# Mutations in a minibinder against formate dehydrogenase subunit beta

The target is formate dehydrogenase subunit beta from Methanomicrobia.

Target sequence: MDDLEDEGYGRRSNCRRCKVKITRQADLACGNWGVIGDKAGKATFVEVCSDKGAKLLDGAVKAKKLTTEPADPKGIEIRAKTENAMLKLGDKWRKRDFEALRSNLWESIAKETARCMKCGACIAHCPVCFTRADKYEQSEPDIMVRAGFIPADPMFHLRRFAHISDSCVNCGQCEENCPCEIPLALFSHAIRTEADKFFEPKLGKSAYTN

Starting binder sequence: QRLRFSRNDPDAHIQAIYLNRKYDVDPESLIDEDGDFIMTEEQYRKGWELMRLIFARLGVELEEQ

Predicted complex (target, then binder):
Amino acid sequence: MDDLEDEGYGRRSNCRRCKVKITRQADLACGNWGVIGDKAGKATFVEVCSDKGAKLLDGAVKAKKLTTEPADPKGIEIRAKTENAMLKLGDKWRKRDFEALRSNLWESIAKETARCMKCGACIAHCPVCFTRADKYEQSEPDIMVRAGFIPADPMFHLRRFAHISDSCVNCGQCEENCPCEIPLALFSHAIRTEADKFFEPKLGKSAYTN
Amino acid sequence: QRLRFSRNDPDAHIQAIYLNRKYDVDPESLIDEDGDFIMTEEQYRKGWELMRLIFARLGVELEEQ
Repeated sequence: MDDLEDEGYGRRSNCRRCKVKITRQADLACGNWGVIGDKAGKATFVEVCSDKGAKLLDGAVKAKKLTTEPADPKGIEIRAKTENAMLKLGDKWRKRDFEALRSNLWESIAKETARCMKCGACIAHCPVCFTRADKYEQSEPDIMVRAGFIPADPMFHLRRFAHISDSCVNCGQCEENCPCEIPLALFSHAIRTEADKFFEPKLGKSAYTN
Repeated sequence: QRLRFSRNDPDAHIQAIYLNRKYDVDPESLIDEDGDFIMTEEQYRKGWELMRLIFARLGVELEEQ
């Protein structure tokens, strides 16, 4: 399995590029990494990331909905090594996937979006675009896209990526639902990566909480 | 003093988002009663500069209007 993960098998291309492997921005981070021995496949490793998370977990234990035990120190070590290895692998995948875009991202976007059939599926399935279309943040292209009138201008796509660049979570829904197989998640991830250099993350914030 | 842009102006949308993300400008302060964008000249300059810098890293040189 480790060799298959090194080759990227079993992951969508957006997932293999992801910079977040343990979601410590949440109140509780739950997952398999660090569960070892006879508990593998039977328990979940829970990392408490906030006071609110601690209260939630304590409440569940008091209500007898689950039991907890301290993490095994070897499990903690394996979890840290696994996270580091997966972050390094993600760096390699971003380098490989972004290499064709290195010289001119705009040219890549213009070439790929020439296939766009103006269906609006990317906006309809984007949680950021959907949320913003219902508020004063709407723009003329967003209105026309929901009505099925995506302009032929490739600057529309670049502006859409820029418009969501602060909140895109690399979910891949835009790309998965594109009938023209435009690598929308690749482009959105590349632009988000450049935009992040100018912004500080806001803890606990999302496009839905404004 | 205050510049006004259509609520359908995609560049003003992007600039308002960036002003909030970089400078913590309250988003409601950038929208008038009609939903159009309003910005001081300093806010416009800052939002435009951020947009210009990000687009330049993507290979696009924006021209101010």

All structures and changes in binding described here are computed predictions, and none has been checked by measurement.

1. What does p.Ile17Val/p.Leu53Tyr do, given that binder Ile17 in the first helix lies against target Arg132, His163 and Asp166, and binder Leu53 in the second meets target Phe198? The pair is predicted to destabilize the complex greatly, so the starting design remains the running best. No reliable bound arrangement emerges. Valine may cover too little surface, or tyrosine may crowd Phe198, but this round cannot separate the two.

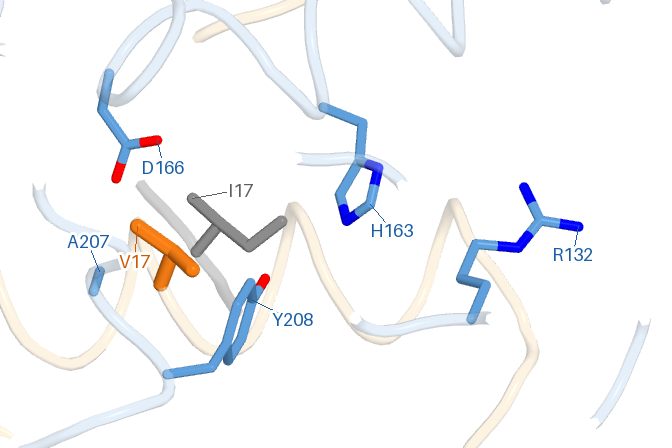
Binder p.Ile17Val is shown with the old side chain in gray, the new one in orange, and target residues including Arg132, His163 and Asp166 in blue. The close-ups each come from a single predicted structure, whose polar contacts are dashed; the text follows the consensus of the predictions, so the two can differ.

2. Binder Phe37 grazes target Tyr136, while binder Leu58 contacts target Leu105, Ile191 and Glu194 and shares a backbone hydrogen bond with Trp106. How does p.Phe37Glu/p.Leu58Gly fare? Strong destabilization is predicted, and the pair is dropped. The binder's placement becomes uncertain. Glycine removes a hydrophobic side chain and tends to loosen helices, a plausible cause, though the new glutamate could also contribute.

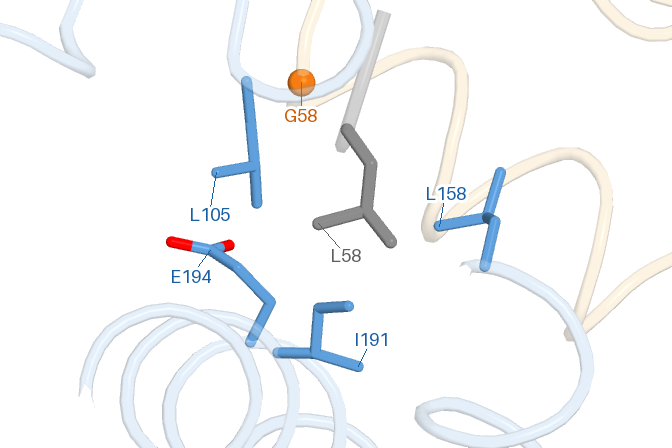
Binder p.Leu58Gly is shown with target Leu105, Leu158, Ile191 and Glu194.

3. What follows from p.Glu28Ala, at a binder loop residue with no lasting target contact? Predicted stability is essentially unchanged, and the running best keeps Glu28. Alanine also stays clear of the target, which probably explains the tolerance. Elsewhere, binder Arg57 loses its packing against target Glu194 at no evident cost.

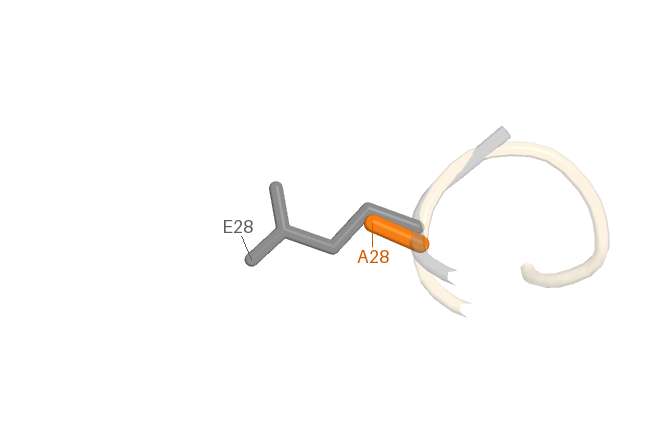
Binder p.Glu28Ala is shown, with no target residue near enough to draw.

4. Binder Ile17 rests on target Arg132, His163 and Asp166, whereas binder Gly59, in a loop, has no consistent partner. What is the effect of p.Ile17Val/p.Gly59Ala? It is predicted to destabilize the complex severely and is set aside. The new contacts cannot be read with confidence. Valine is a suspect because round 1 shares it, but it has not been isolated, and alanine might restrict the loop.

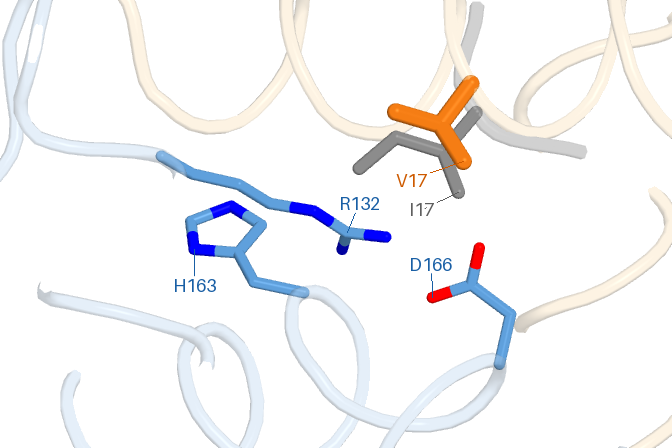
Binder p.Ile17Val appears beside target Arg132, His163 and Asp166.

5. How does the complex respond to two new aromatic rings in p.Ile14Tyr/p.Asn20Phe, where binder Ile14 touches target Arg159, Ala162 and His163 and binder Asn20 just reaches target Lys202? The mutations are predicted to destabilize it, and neither is kept. The model gives no dependable binding geometry. Tyrosine may be too large for the space isoleucine fills, although the phenylalanine cannot be cleared.

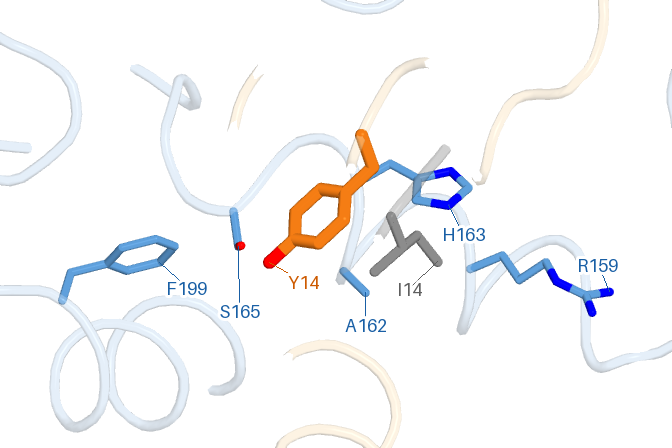
Binder p.Ile14Tyr is drawn with target residues including Arg159, Ala162 and His163.

6. Binder Tyr18 hydrogen-bonds to target Ser165 and the Ala162 backbone and leans on Phe199; binder Ile54 meets target Ala195, Phe198 and Phe199. What happens with p.Tyr18Lys/p.Ile54Met? The prediction is a large destabilization, leaving the running best as it is. No trustworthy pose results. Both mutations alter residues that meet Phe199, so disturbed packing around that ring is one possible reason.

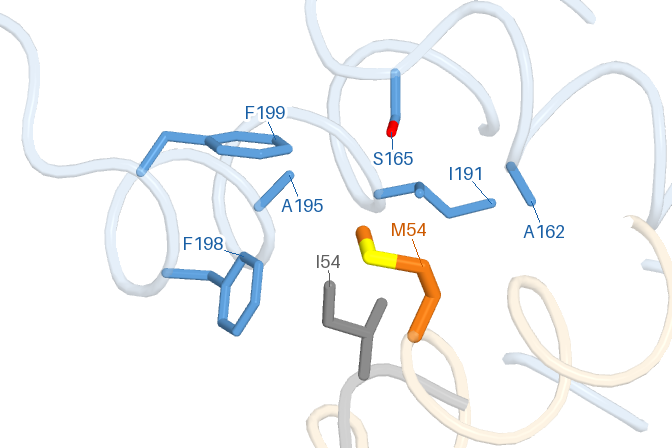
Binder p.Ile54Met is shown near target Ala195, Phe198 and Phe199.

7. Binder Gly35 sits in a loop and brushes target Tyr136. What does p.Gly35Phe bring? It is predicted to destabilize the complex sharply and is discarded. With the binder no longer clearly placed, contacts offer no explanation. The loop may need glycine's backbone freedom, or it may lack room for a ring.

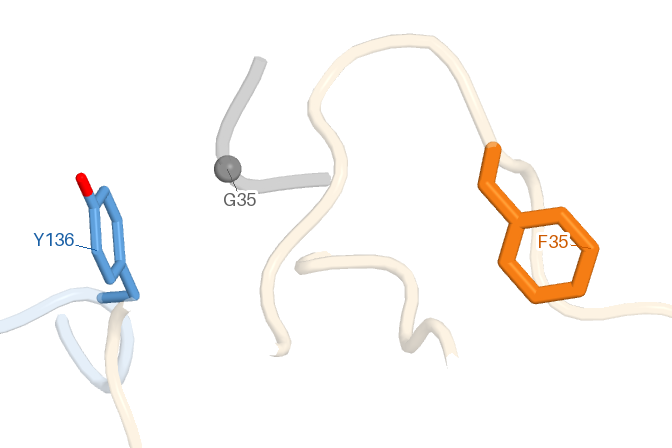
Binder p.Gly35Phe is drawn with target Tyr136.

8. What comes of p.Tyr18Asp/p.Ile38Ser, when binder Tyr18 engages target Ala162, Ser165 and Phe199, and binder Ile38, on a strand, has no persistent target contact? Heavy destabilization is predicted, so the starting design stays. How the variant would sit is unresolved. Aspartate removes a ring and may bring negative charge near target Asp166, while serine could weaken the binder's own fold.

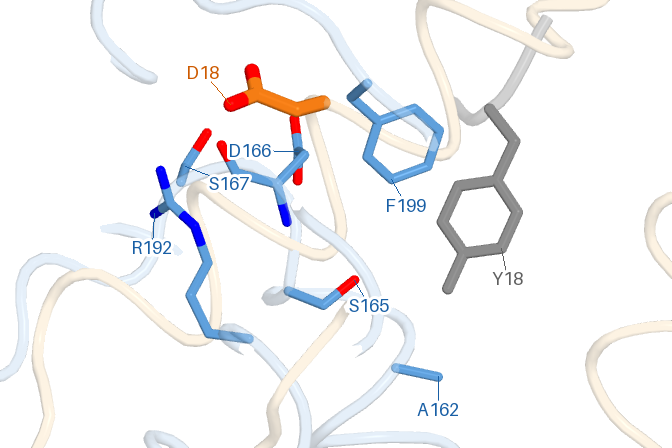
Binder p.Tyr18Asp appears with target residues including Ala162, Ser165, Asp166 and Phe199.

9. Binder Pro10, early in the first helix, contacts target Ser139 and Pro141. Which way does p.Pro10Leu move the design? It is predicted to stabilize the complex and gives the new running best. Leu10 lies against target His163. Binder His13 gains contact with target Arg132 and binder Leu58 with target Leu158, while binder Arg57 stops packing against target Glu194. Leucine's longer, helix-friendly side chain may help seat the binder along the target helix carrying His163.

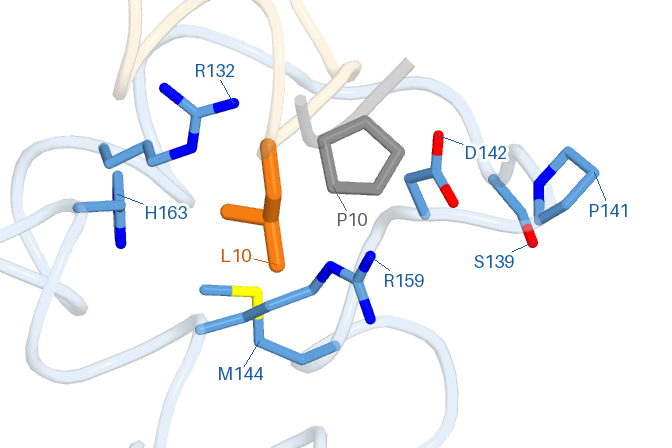
Binder p.Pro10Leu is shown with target residues including Ser139, Pro141 and His163.

10. In the running best, binder Ile17 touches target His163 and Asp166. What does a positive charge there, p.Ile17Lys, do? The mutation is predicted to destabilize the complex greatly, and this variant is not kept. It yields no credible bound structure to explain the loss. A nearby aspartate is evidently no guarantee that lysine will help.

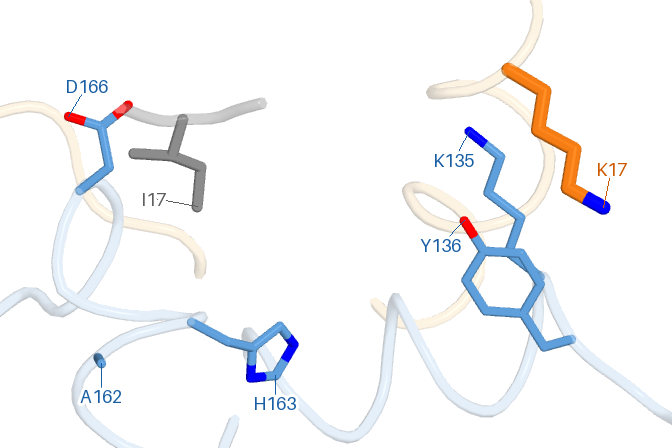
Binder p.Ile17Lys is drawn with target Lys135, Tyr136, Ala162, His163 and Asp166.

11. What about p.Ile17Lys/p.Lys46Ala, which replaces the same neighbor of target His163 and Asp166 along with binder Lys46, a second-helix residue with no regular target partner? This pair is predicted to stabilize the complex, and both mutations join the running best. Lys17 contacts both target residues, hydrogen-bonding to the His163 backbone and forming a salt bridge with Asp166; Ala46 stays off the interface. Binder Leu58 adds a backbone hydrogen bond to target Leu105, while binder His13 and Ile54 lose target Arg132 and Ala195, respectively. Only Ala46 distinguishes this round from round 10, and its contacts do not explain the reversal. An indirect effect through net charge or helix stability is possible.

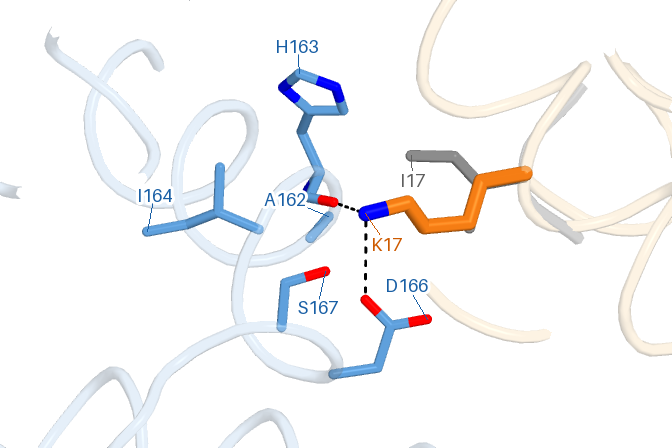
Binder p.Ile17Lys is shown with target residues including His163, Ile164 and Asp166.

12. Binder Tyr18 now rests on target Phe199, and binder Phe55 covers target Met155, Leu158, Arg159 and Ala162. How does p.Tyr18Phe/p.Phe55Ile turn out? A major destabilization is predicted, and both original residues stay. The bound position is too uncertain to interpret. Isoleucine may fail to fill the space under the Phe55 ring, or the tyrosine hydroxyl may matter.

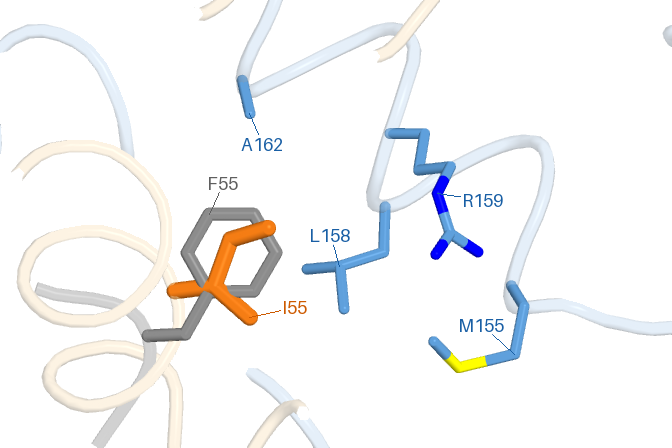
Binder p.Phe55Ile appears with target Met155, Leu158, Arg159 and Ala162.

13. What is the result of p.Ile54Thr, where binder Ile54 sits against target Phe198 and Phe199? It is predicted to destabilize the complex, so the running best holds. Thr54 only skims the two rings. Binder Ile14 also loses target Ala162, and binder Leu58 its backbone bond to target Leu105. A smaller, more polar side chain probably covers this aromatic surface poorly.

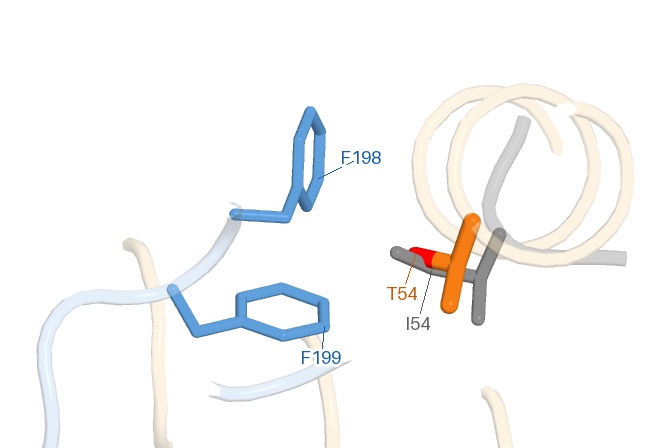
Binder p.Ile54Thr is drawn beside target Phe198 and Phe199.

14. Binder Ile54 meets target Phe198 and Phe199, while binder Leu58 contacts target Leu158, Ile191 and Glu194 and makes backbone hydrogen bonds with Leu105 and Trp106. Where does p.Ile54Phe/p.Leu58Ile lead? Together the mutations are predicted to stabilize the complex, and both are carried forward. Phe54 spans target Ile191, Glu194, Ala195 and Phe198. Ile58 retains leucine's packing partners and adds Leu105 and Trp106, keeping only the backbone bond to Trp106. Binder Ile14 loses target Ala162. Fuller hydrophobic coverage is the likely benefit, but neither mutation can be credited alone.

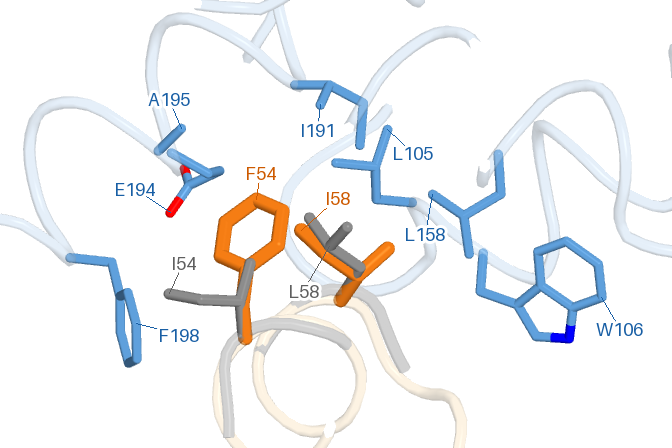
Binder p.Ile54Phe/p.Leu58Ile is shown with target Leu105, Trp106, Leu158, Ile191, Glu194, Ala195 and Phe198.

15. Binder Ile58 nestles among target Leu105, Trp106, Leu158, Ile191 and Glu194. What does p.Ile58Tyr change? It is predicted to destabilize the complex strongly, and isoleucine stays. Tyr58 touches only Leu105 and Glu194, and the backbone hydrogen bond to Trp106 disappears. The pocket seems too tight for a long ring with a polar tip.

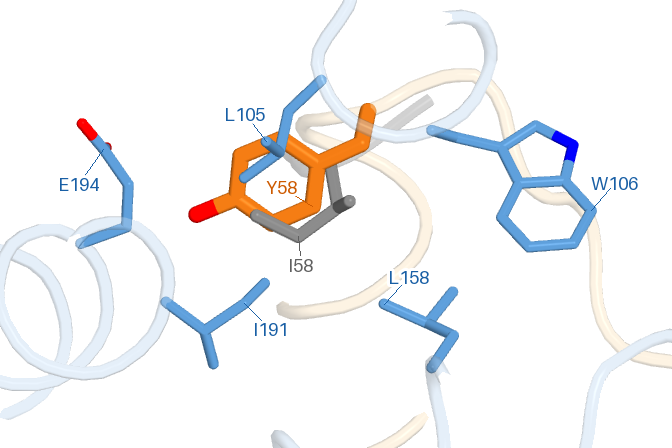
Binder p.Ile58Tyr appears with target Leu105, Trp106, Leu158, Ile191 and Glu194.

16. How does p.Lys17Arg/p.Ile58Val compare, given that binder Lys17 bonds to target His163 and Asp166 and binder Ile58 fills the pocket beside target Trp106? Predicted stability stays about level, and the running best is retained. Arg17 keeps the Asp166 salt bridge, leaves His163 and hydrogen-bonds to target Tyr136, but lies against the like-charged target Arg132. Val58 loses packing with Trp106 yet makes backbone bonds to both it and target Leu105. Binder Ile14 regains target Ala162. These gains and losses may offset each other.

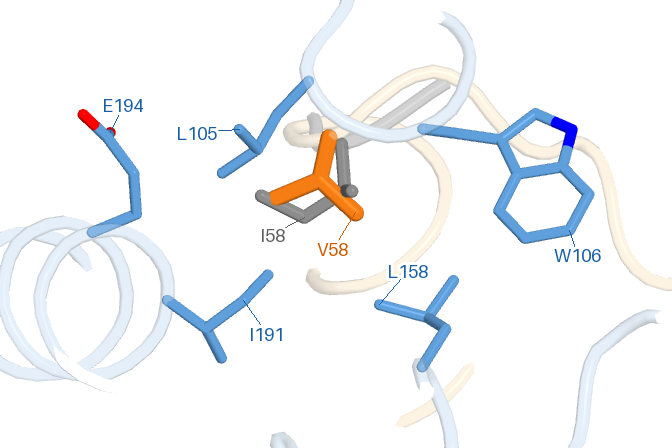
Binder p.Ile58Val is drawn with target Leu105, Trp106, Leu158, Ile191 and Glu194.

17. Binder Phe54 lies across target Ile191, Glu194, Ala195 and Phe198. What follows from p.Phe54Asp? Destabilization of the complex is predicted, so phenylalanine is kept. Asp54 reaches only Phe198, and binder Ile58 stops packing against target Trp106, although binder Ile14 and Val60 pick up target Ala162 and Leu158, respectively. A short acid probably suits this largely nonpolar patch badly, especially near Glu194.

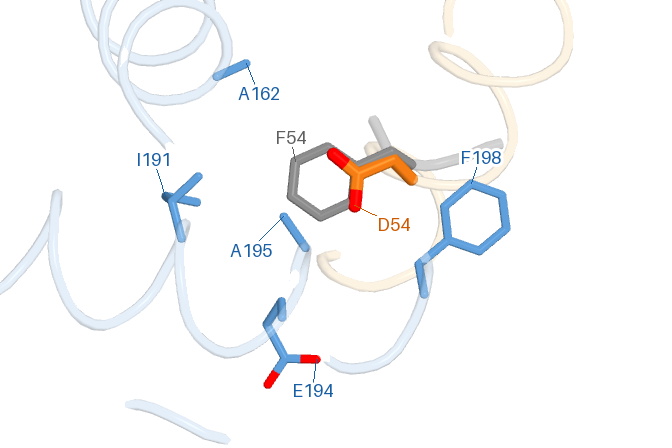
Binder p.Phe54Asp is shown with target Ala162, Ile191, Glu194, Ala195 and Phe198.

18. What does p.Gly59Leu do just beyond the second helix, where binder Gly59 lightly touches target Trp106? It is predicted to destabilize the complex severely and is not adopted. No convincing bound pose is found. Glycine often permits a tight turn at the end of a helix, and such a role here would also fit round 4.

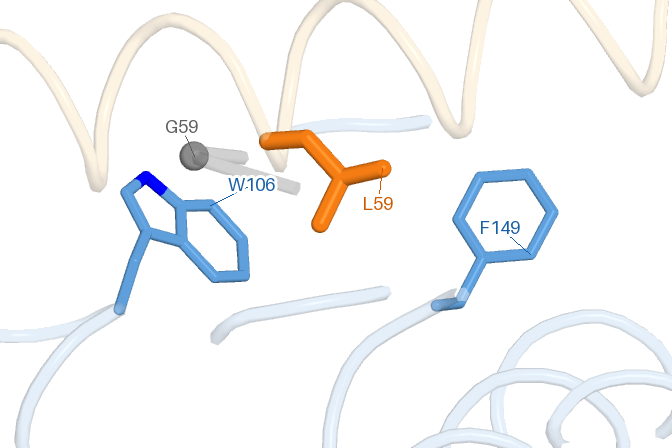
Binder p.Gly59Leu appears beside target Trp106 and Phe149.

The best design overall comes from round 14 and carries p.Pro10Leu/p.Ile17Lys/p.Lys46Ala/p.Ile54Phe/p.Leu58Ile. Its complex is predicted to be far more stable than the starting one, and its interface is modelled with confidence.

Final binder sequence: QRLRFSRNDLDAHIQAKYLNRKYDVDPESLIDEDGDFIMTEEQYRAGWELMRLFFARIGVELEEQ

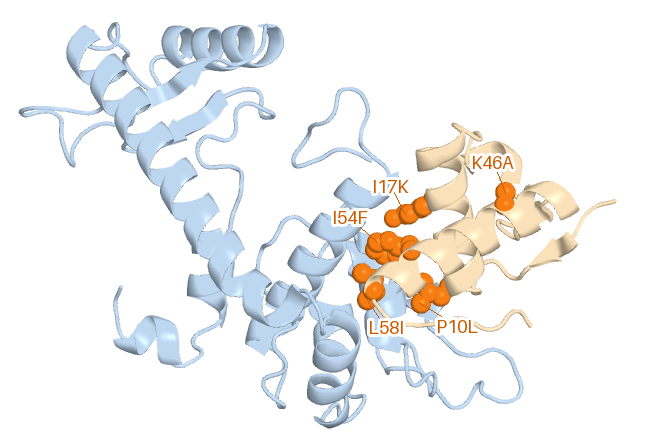
The whole final complex is shown with the target in pale blue, the binder in pale orange, and side chains that differ from the start as orange spheres.

The predictions favor well-fitted hydrophobic side chains along the binder's second helix. Phenylalanine at binder position 54 covers target Ile191, Ala195 and Phe198, and a medium aliphatic residue at position 58 fills the pocket by target Leu105 and Trp106 while preserving the backbone hydrogen bond to Trp106. Alongside them, binder Phe55 meets target Leu158, Arg159 and Ala162, binder Leu50 and Leu53 meet target Phe198, and binder Arg57 pairs with target Glu194.

On the binder's first helix, they favor Leu10, which in the final model contacts target Tyr136, Phe156, Arg159 and His163. They also favor keeping binder Ile14 against target His163 and binder Tyr18 against target Phe199, though those two were changed only in pairs. Binder Lys17 bridges to target Asp166, but its predicted benefit appears only with Ala46. Binder Asp11, Arg21 and Asp24, never mutated, form salt bridges with target Arg159, Asp196 and Lys202, respectively.

The predictions argue against small polar or acidic residues at binder position 54, a ring as large as tyrosine at 58, and bulky replacements for the binder's loop residues Gly35 and Gly59.